# Side-chain changes in a minibinder against a Macrococcus DUF2691 protein

The target was a DUF2691 family protein from Macrococcus, or possibly one domain of it. Its site spanned loops, strands and helices, mixing acidic, polar and aromatic side chains.

Target sequence: MKGFILNEGGFVTYPFEVFKHIEEYVKSLKWKIYPHEHNGDFNYNTVPFDDPDNQFIDGETLYLMLEQYSDVQWIWGVLSGFPNEVSWEEIIKDSKEYDITDEQPYYNSGFKHIENKSVFELIAMDSSRTIILIDDEKVQDELLEHFPKSEKL

Starting binder, 94 residues: LDLSGLFPGELRGASPEVIVAYVRMRLEIRVAGQFEQVRRGRLHALLSAEKAVESMRRRAEQITRAAGASPETRAEAERVLEEVAADLRRRAAQ

In silico complex, binder last:
Amino acid sequence: MKGFILNEGGFVTYPFEVFKHIEEYVKSLKWKIYPHEHNGDFNYNTVPFDDPDNQFIDGETLYLMLEQYSDVQWIWGVLSGFPNEVSWEEIIKDSKEYDITDEQPYYNSGFKHIENKSVFELIAMDSSRTIILIDDEKVQDELLEHFPKSEKL
Amino acid sequence: LDLSGLFPGELRGASPEVIVAYVRMRLEIRVAGQFEQVRRGRLHALLSAEKAVESMRRRAEQITRAAGASPETRAEAERVLEEVAADLRRRAAQ
């Protein structure tokens, strides 16, 4: 497992700015949206990634949702991607509950995946850092070409 | 000292000045993101300001708790919060 951190001031926690470079990879996975806070609340009655009915979502739908709301900054949130061969039943059954603003569980164990069997996780942290945990070396290399100032984990 | 790479728990044992500087940095990043969202039309500056101050206060409390800050250091972090909040409110009113 590899990863990196995007840290570019107050403007780095925009998930689509990462995902737009790896569209087919994102669409090939199943996803969990786990809990989030964003700076777009006021101008919307509801943003779709706040809807609990969207917590477990296919990659094509997630990609389009993030594209449509690409200018909404995430303050806190985790997007966890699973191989398509992992069943929804297994993903939901193993799904973890945690306080996303408690940074200790993410970082004390050496930046390993939060969700069981996830292969890609994007963590929006305090509007100031985007942490990417990723198993696929080719996808990581593709992303690093677009984010050369990122800090490798 | 480059504080941007630190997590709050890594501040345990740090001087009061370092802890307070870290709090200020984190709050100022939040304010910058707030006004970028205002510029993009996703937030109304005045109507969102008090929600943002509440969120920043909670975050400052979380940071100082994780850092093991003394009561005196927590009080100084609260003064920093009030300074940053006043700036946010002033800019929101413009």

All structures and binding outcomes were computed, and none was measured. Each step changed the best design so far, called the reference, and was compared with it.

## Step 1: R26->Y, G33->E, S55->Q

The changes R26->Y, G33->E and S55->Q were strongly disfavored by the calculation. No reliable complex emerged. In the binder's first helix, R26 had formed a salt bridge with target D126 and a hydrogen bond to S128, while G33 lay near target N39 and Q73. In the second helix, S55 had hydrogen-bonded to target E37. Lost charge pairing or added bulk could have been responsible. The starting design remained the reference.

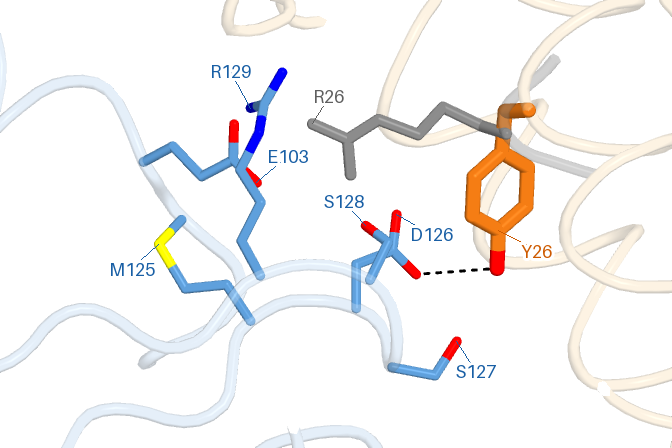
R26->Y beside target E103 and M125 through R129, with the old side chain gray, the new one orange and target residues blue. Here and below, any dashes link polar atoms that lie close in one sampled model; only those that persist from model to model count as bonds in the text.

## Step 2: G5->A, R26->F, R42->E

With G5->A, R26->F and R42->E, the modelled interface deteriorated sharply. The binder could not be placed with confidence. Its loop residue G5 had bonded through the backbone to target R129, and R42, in the loop between the helices, had paired with target D71. The variant gave up both arginines' salt bridges and risked repulsion from D71, although no single cause was isolated.

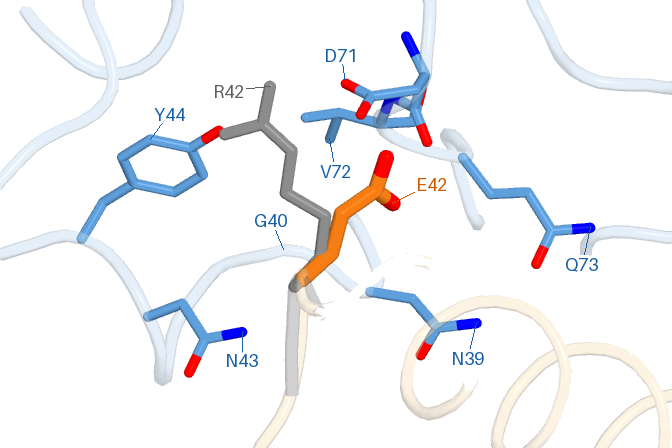
R42->E near target N43, Y44, D71 and V72, with the variant laid onto the earlier pose.

## Step 3: S4->H, G41->A, L47->M

The combination S4->H, G41->A and L47->M was predicted to be highly damaging. Its placement was uncertain. Binder S4 had only grazed target N7 and R129, and binder L47 had grazed target F42. The backbone of binder G41 had hydrogen-bonded to target N43. Alanine may have restricted a loop shape open to glycine, but these light contacts offered no clear explanation.

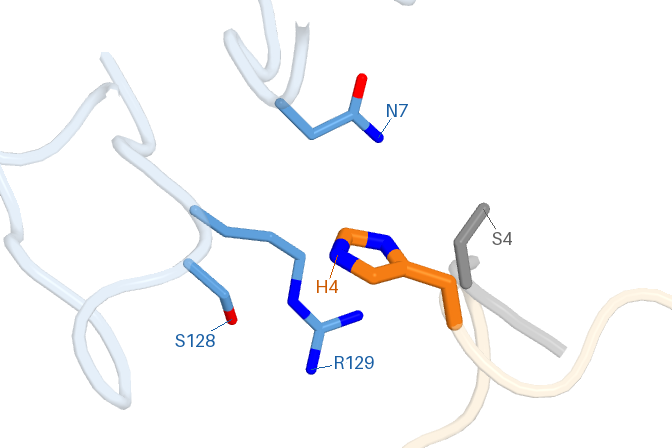
S4->H beside target N7, S128 and R129.

## Step 4: L6->I, R26->L, R59->F

A variant carrying L6->I, R26->L and R59->F underperformed badly in silico. It yielded no dependable pose. Binder L6 had bonded through its backbone to target R129, while R59, in the second helix, had rested against target W76 and formed salt bridges with E103 and D126. Replacing both arginines with nonpolar residues plausibly left this acidic patch without partners.

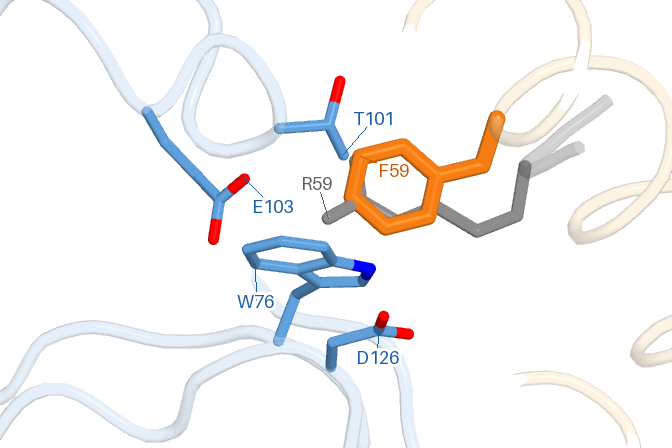
R59->F near target W76, T101, E103 and D126, with the variant laid onto the earlier pose.

## Step 5: E36->D

The single change E36->D was favored by the calculation. In the first helix, glutamate had lain against target F11, whereas aspartate hydrogen-bonded to target Y14. The shorter side chain apparently offered its carboxylate a polar partner in place of an aromatic surface. Elsewhere, binder R26 gained a salt bridge with target E103, and binder S48 and K51 replaced H44 against target F42. This variant became the reference.

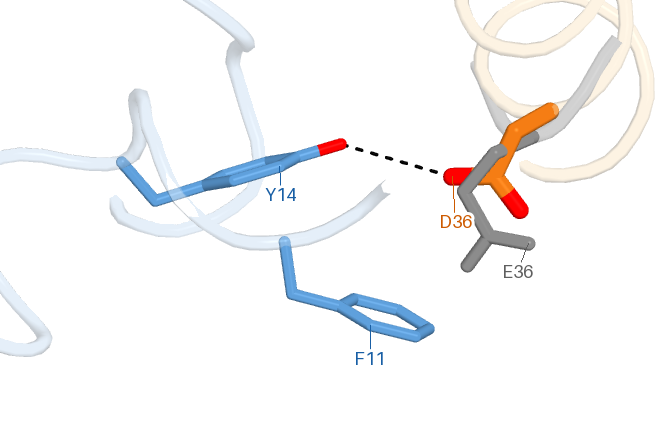
E36->D beside target F11 and Y14.

## Step 6: P8->A, Q34->F, L43->T

After P8->A, Q34->F and L43->T, the modelled interaction got stronger. Binder P8 had leaned on target E103, and alanine, which has the backbone NH that proline lacks, formed a backbone hydrogen bond to it. Binder T43 traded leucine's packing on target N39, G40 and F42 for a hydrogen bond to the G40 backbone. Position 34 stayed at the fringe of target N39.

Binder S48 also gained a bond to target D41, while R26 exchanged its salt bridges for a bond to target S128. The new hydrogen bonds may explain the gain, but no change could be credited individually. All three were carried forward with D36 as the new reference.

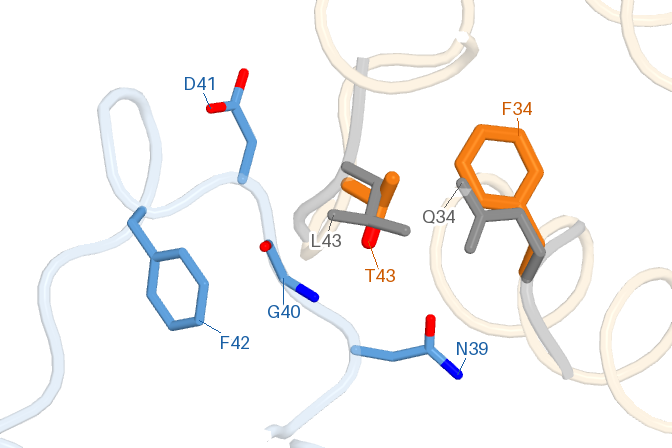
L43->T and Q34->F beside target N39, G40, D41 and F42.

## Step 7: R42->D

On its own, R42->D was predicted to be severely damaging. Arginine had packed against target D71 and V72, formed a salt bridge with D71 and shared a backbone hydrogen bond with target D41. Aspartate merely brushed target N43, and binder Q37 lost contact with V72. A short acid probably suited this acidic surface in neither reach nor charge. R42 was retained.

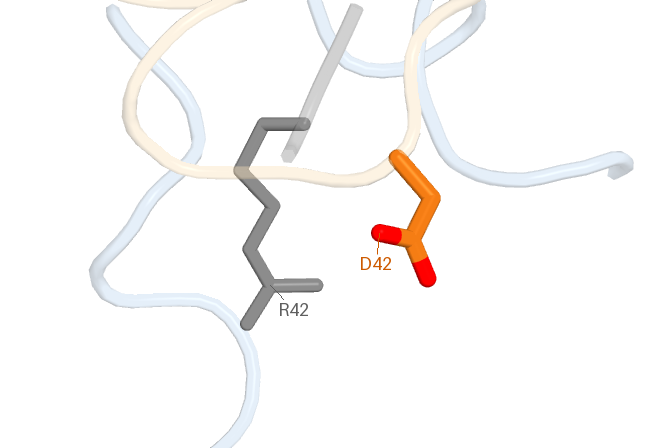
R42->D, with the old binder laid onto the new pose and no target residue close enough to draw.

## Step 8: L1->R, T43->E, K51->R

Together, L1->R, T43->E and K51->R were predicted to be tolerated, with no clear gain. Binder position 1 had no lasting contact in either form, and R51 added only a glancing one with target D41. Binder E43 kept the bond to the target G40 backbone and added packing on N39 and G40, but brought negative charge near D41, which lost its bond to binder S48. These effects may have cancelled, and the reference stood.

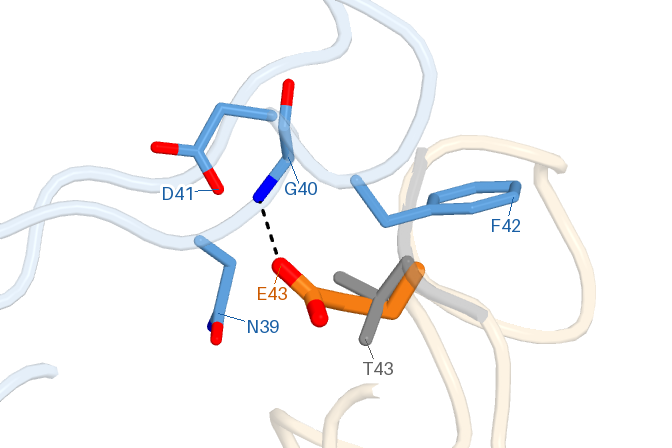
T43->E beside target N39, G40, D41 and F42.

## Step 9: R59->N

The change R59->N left the modelled interface about as strong as before. Asparagine gave up arginine's salt bridges and its packing on target W76, but hydrogen-bonded to target D126. Binder R26 meanwhile left target S128 and regained salt bridges with E103 and D126, possibly compensating for the missing charge. The change was not adopted.

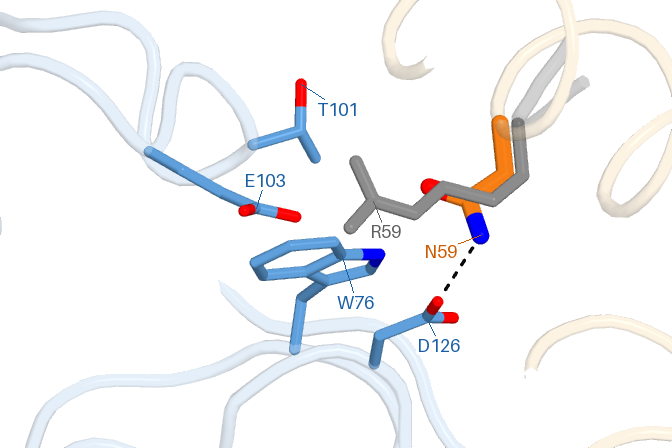
R59->N beside target W76, T101, E103 and D126.

## Step 10: I29->T, G33->S, R42->F

The calculation heavily disfavored I29->T, G33->S and R42->F. Binder T29 lost isoleucine's packing on target S128, and S33 remained peripheral. The phenylalanine at binder position 42 lay against target F11, Y14 and D71 but could not form a salt bridge. The pose shifted, breaking the bonds from binder D36 to target Y14 and from binder Q37 to the D71 backbone. New aromatic packing seemingly could not replace this polar network.

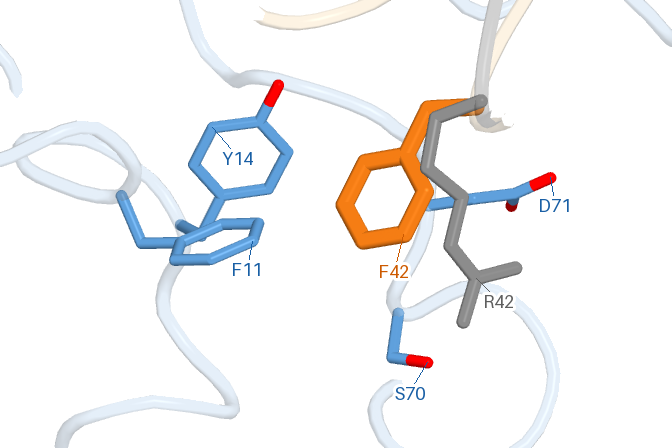
R42->F near target F11, Y14, S70 and D71, with the old binder laid onto the new pose.

## Step 11: F34->Y

In silico, F34->Y performed much like the reference. Either ring, projecting from the binder's first helix, only skimmed target N39. The added hydroxyl found no bonding partner on the target, consistent with a position at the interface edge. F34 was kept.

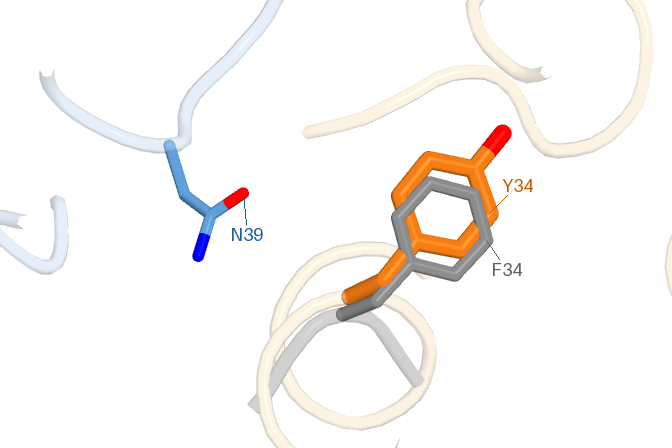
F34->Y beside target N39.

## Step 12: L6->R, E10->D, R42->L

The modelled interaction got weaker with L6->R, E10->D and R42->L. Binder R6 preserved the backbone bond to target R129, and D10 added a hydrogen bond to the existing packing on target Y107. Binder L42, however, lost arginine's hold on target D71 and V72 and only grazed F42 and N43. That loss was the likeliest cause, given step 7, though it was not isolated here.

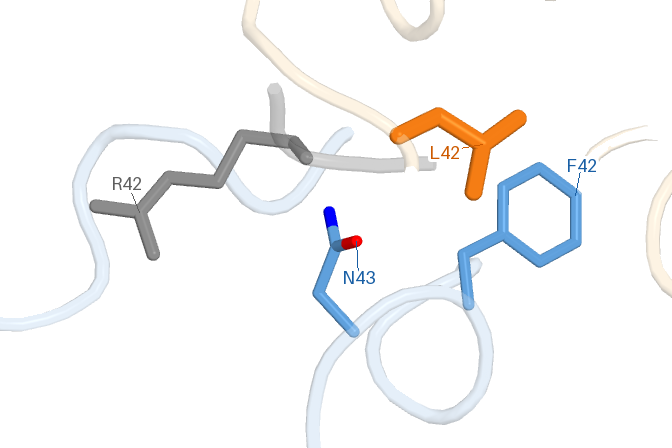
R42->L near target F42 and N43, with the old binder laid onto the new pose.

## Step 13: D36->K, R59->K, Q62->Y

Combining D36->K, R59->K and Q62->Y was predicted to be very damaging. No trustworthy arrangement was found. The changes reversed the charge of the residue bonded to target Y14, altered the partner of target E103 and D126, and put a bulky ring where binder Q62 had hydrogen-bonded to target T101. Their separate effects could not be resolved.

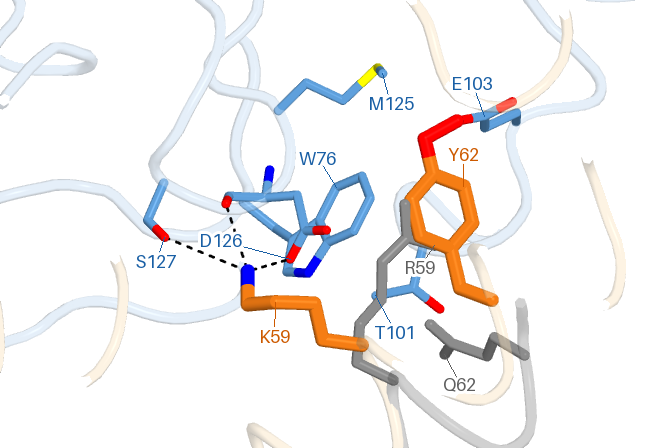
R59->K and Q62->Y near target W76, T101, E103 and D126.

## Step 14: R59->K

Alone, R59->K underperformed the reference in silico. Lysine kept the packing on target W76 and D126 and the salt bridge with E103, and added a bond to the T101 backbone. It lost the salt bridge with D126, which binder R26 did not restore. Since asparagine had bonded to D126 and was tolerated, a polar link to that residue may have mattered more than positive charge at position 59.

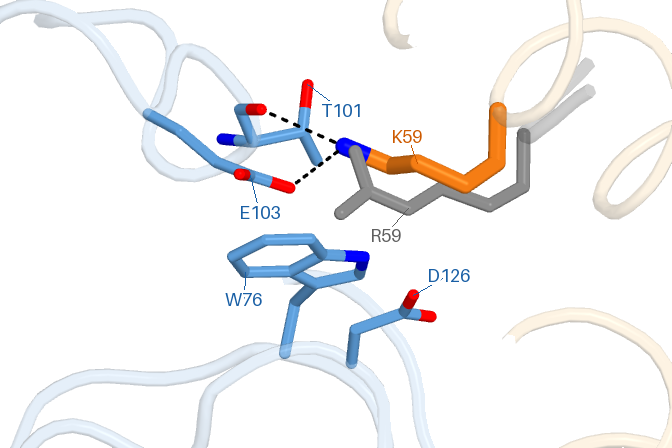
R59->K beside target W76, T101, E103 and D126.

## Step 15: R12->E, R26->V, S55->R

The modelled interface deteriorated with R12->E, R26->V and S55->R. Binder position 12 made no persistent contact before or after. R55 replaced serine's hydrogen bond to target E37 with a salt bridge, packed on I75 and bonded to the H38 backbone. Binder V26 lost the bond to target S128 and scarcely reached D126. That loss may have outweighed the richer contacts at position 55, but the changes were not separated.

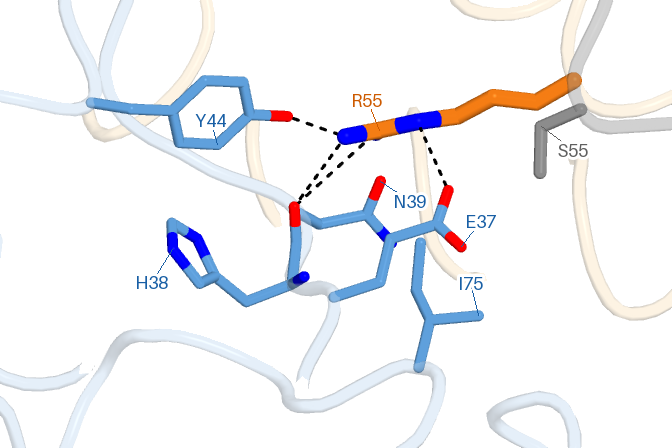
S55->R beside target E37, H38, N39, Y44 and I75.

## Step 16: R42->N

The change R42->N was disfavored by the calculation. Asparagine packed against and hydrogen-bonded to target N43, leaving arginine's contacts with D71 and V72 behind. Binder Q37 also lost target V72 and Q73, despite gaining G40. The penalty was smaller than with aspartate, suggesting that a neutral amide avoided repulsion but could not replace the salt bridge.

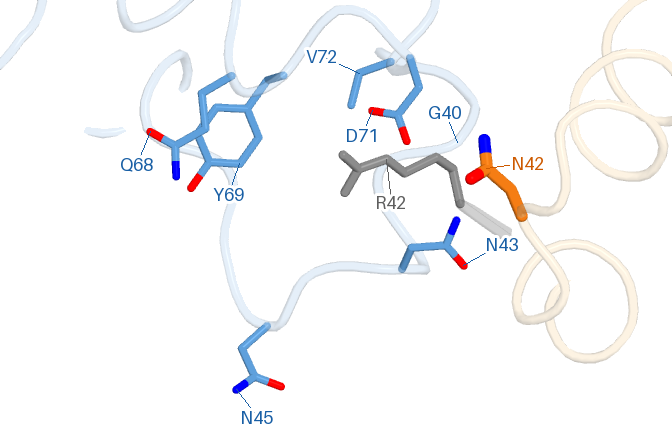
R42->N near target N43, N45, D71 and V72.

## Step 17: F7->Y, E10->K, R59->A

With F7->Y, E10->K and R59->A, the modelled interaction got much weaker. Binder F7 had nestled among target E103, Y107, F111, M125, R129 and I131, whereas tyrosine kept only Y107, perhaps because its hydroxyl fitted poorly in that largely nonpolar pocket. K10 and A59 held no lasting contacts, and binder Q62 lost its bond to target T101. Any of these losses could have contributed.

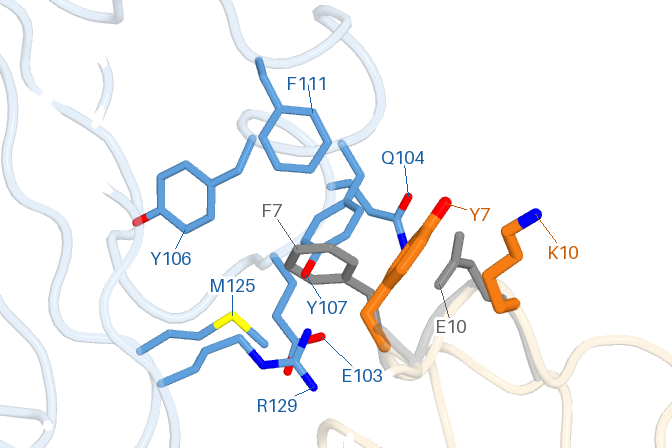
F7->Y and E10->K near target E103, Y107, F111, M125 and R129.

## The final design and the target's preferences

The best design was the reference from step 6, carrying P8->A, Q34->F, E36->D and L43->T. It far outperformed the starting design in silico, with a confidently predicted interface.

Final sequence: LDLSGLFAGELRGASPEVIVAYVRMRLEIRVAGFFDQVRRGRTHALLSAEKAVESMRRRAEQITRAAGASPETRAEAERVLEEVAADLRRRAAQ

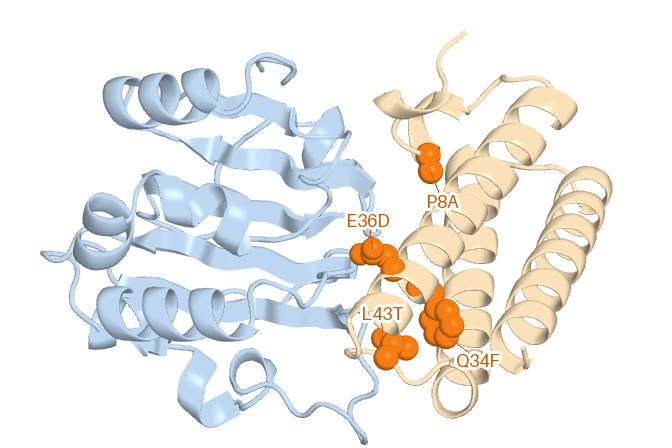
The final complex, with the target pale blue, the binder pale orange and the side chains that differ from the start as orange spheres.

The predictions favored basic and hydrogen-bonding groups facing the target's acids. The clearest preferences were arginine at binder position 42, reaching target D71, and aspartate over glutamate at 36, bonding to target Y14. At binder position 59, arginine or asparagine served, each bonding to target D126.

Evidence from combined changes also favored keeping binder F7 in its nonpolar pocket, R26 near target D126 and S128, a free backbone NH at 8, and a side chain at 43 able to bond to the target G40 backbone. Binder Q37, R30 and R58 were never varied, but engaged target Y14 and the D71 to Q73 loop, D126, and E37, respectively. Peripheral position 34 accepted either ring tested.

The calculations argued against acidic or neutral replacements for binder R42 and against lysine at 59. Less directly, they cautioned against nonpolar or aromatic residues at 26 and tyrosine at 7.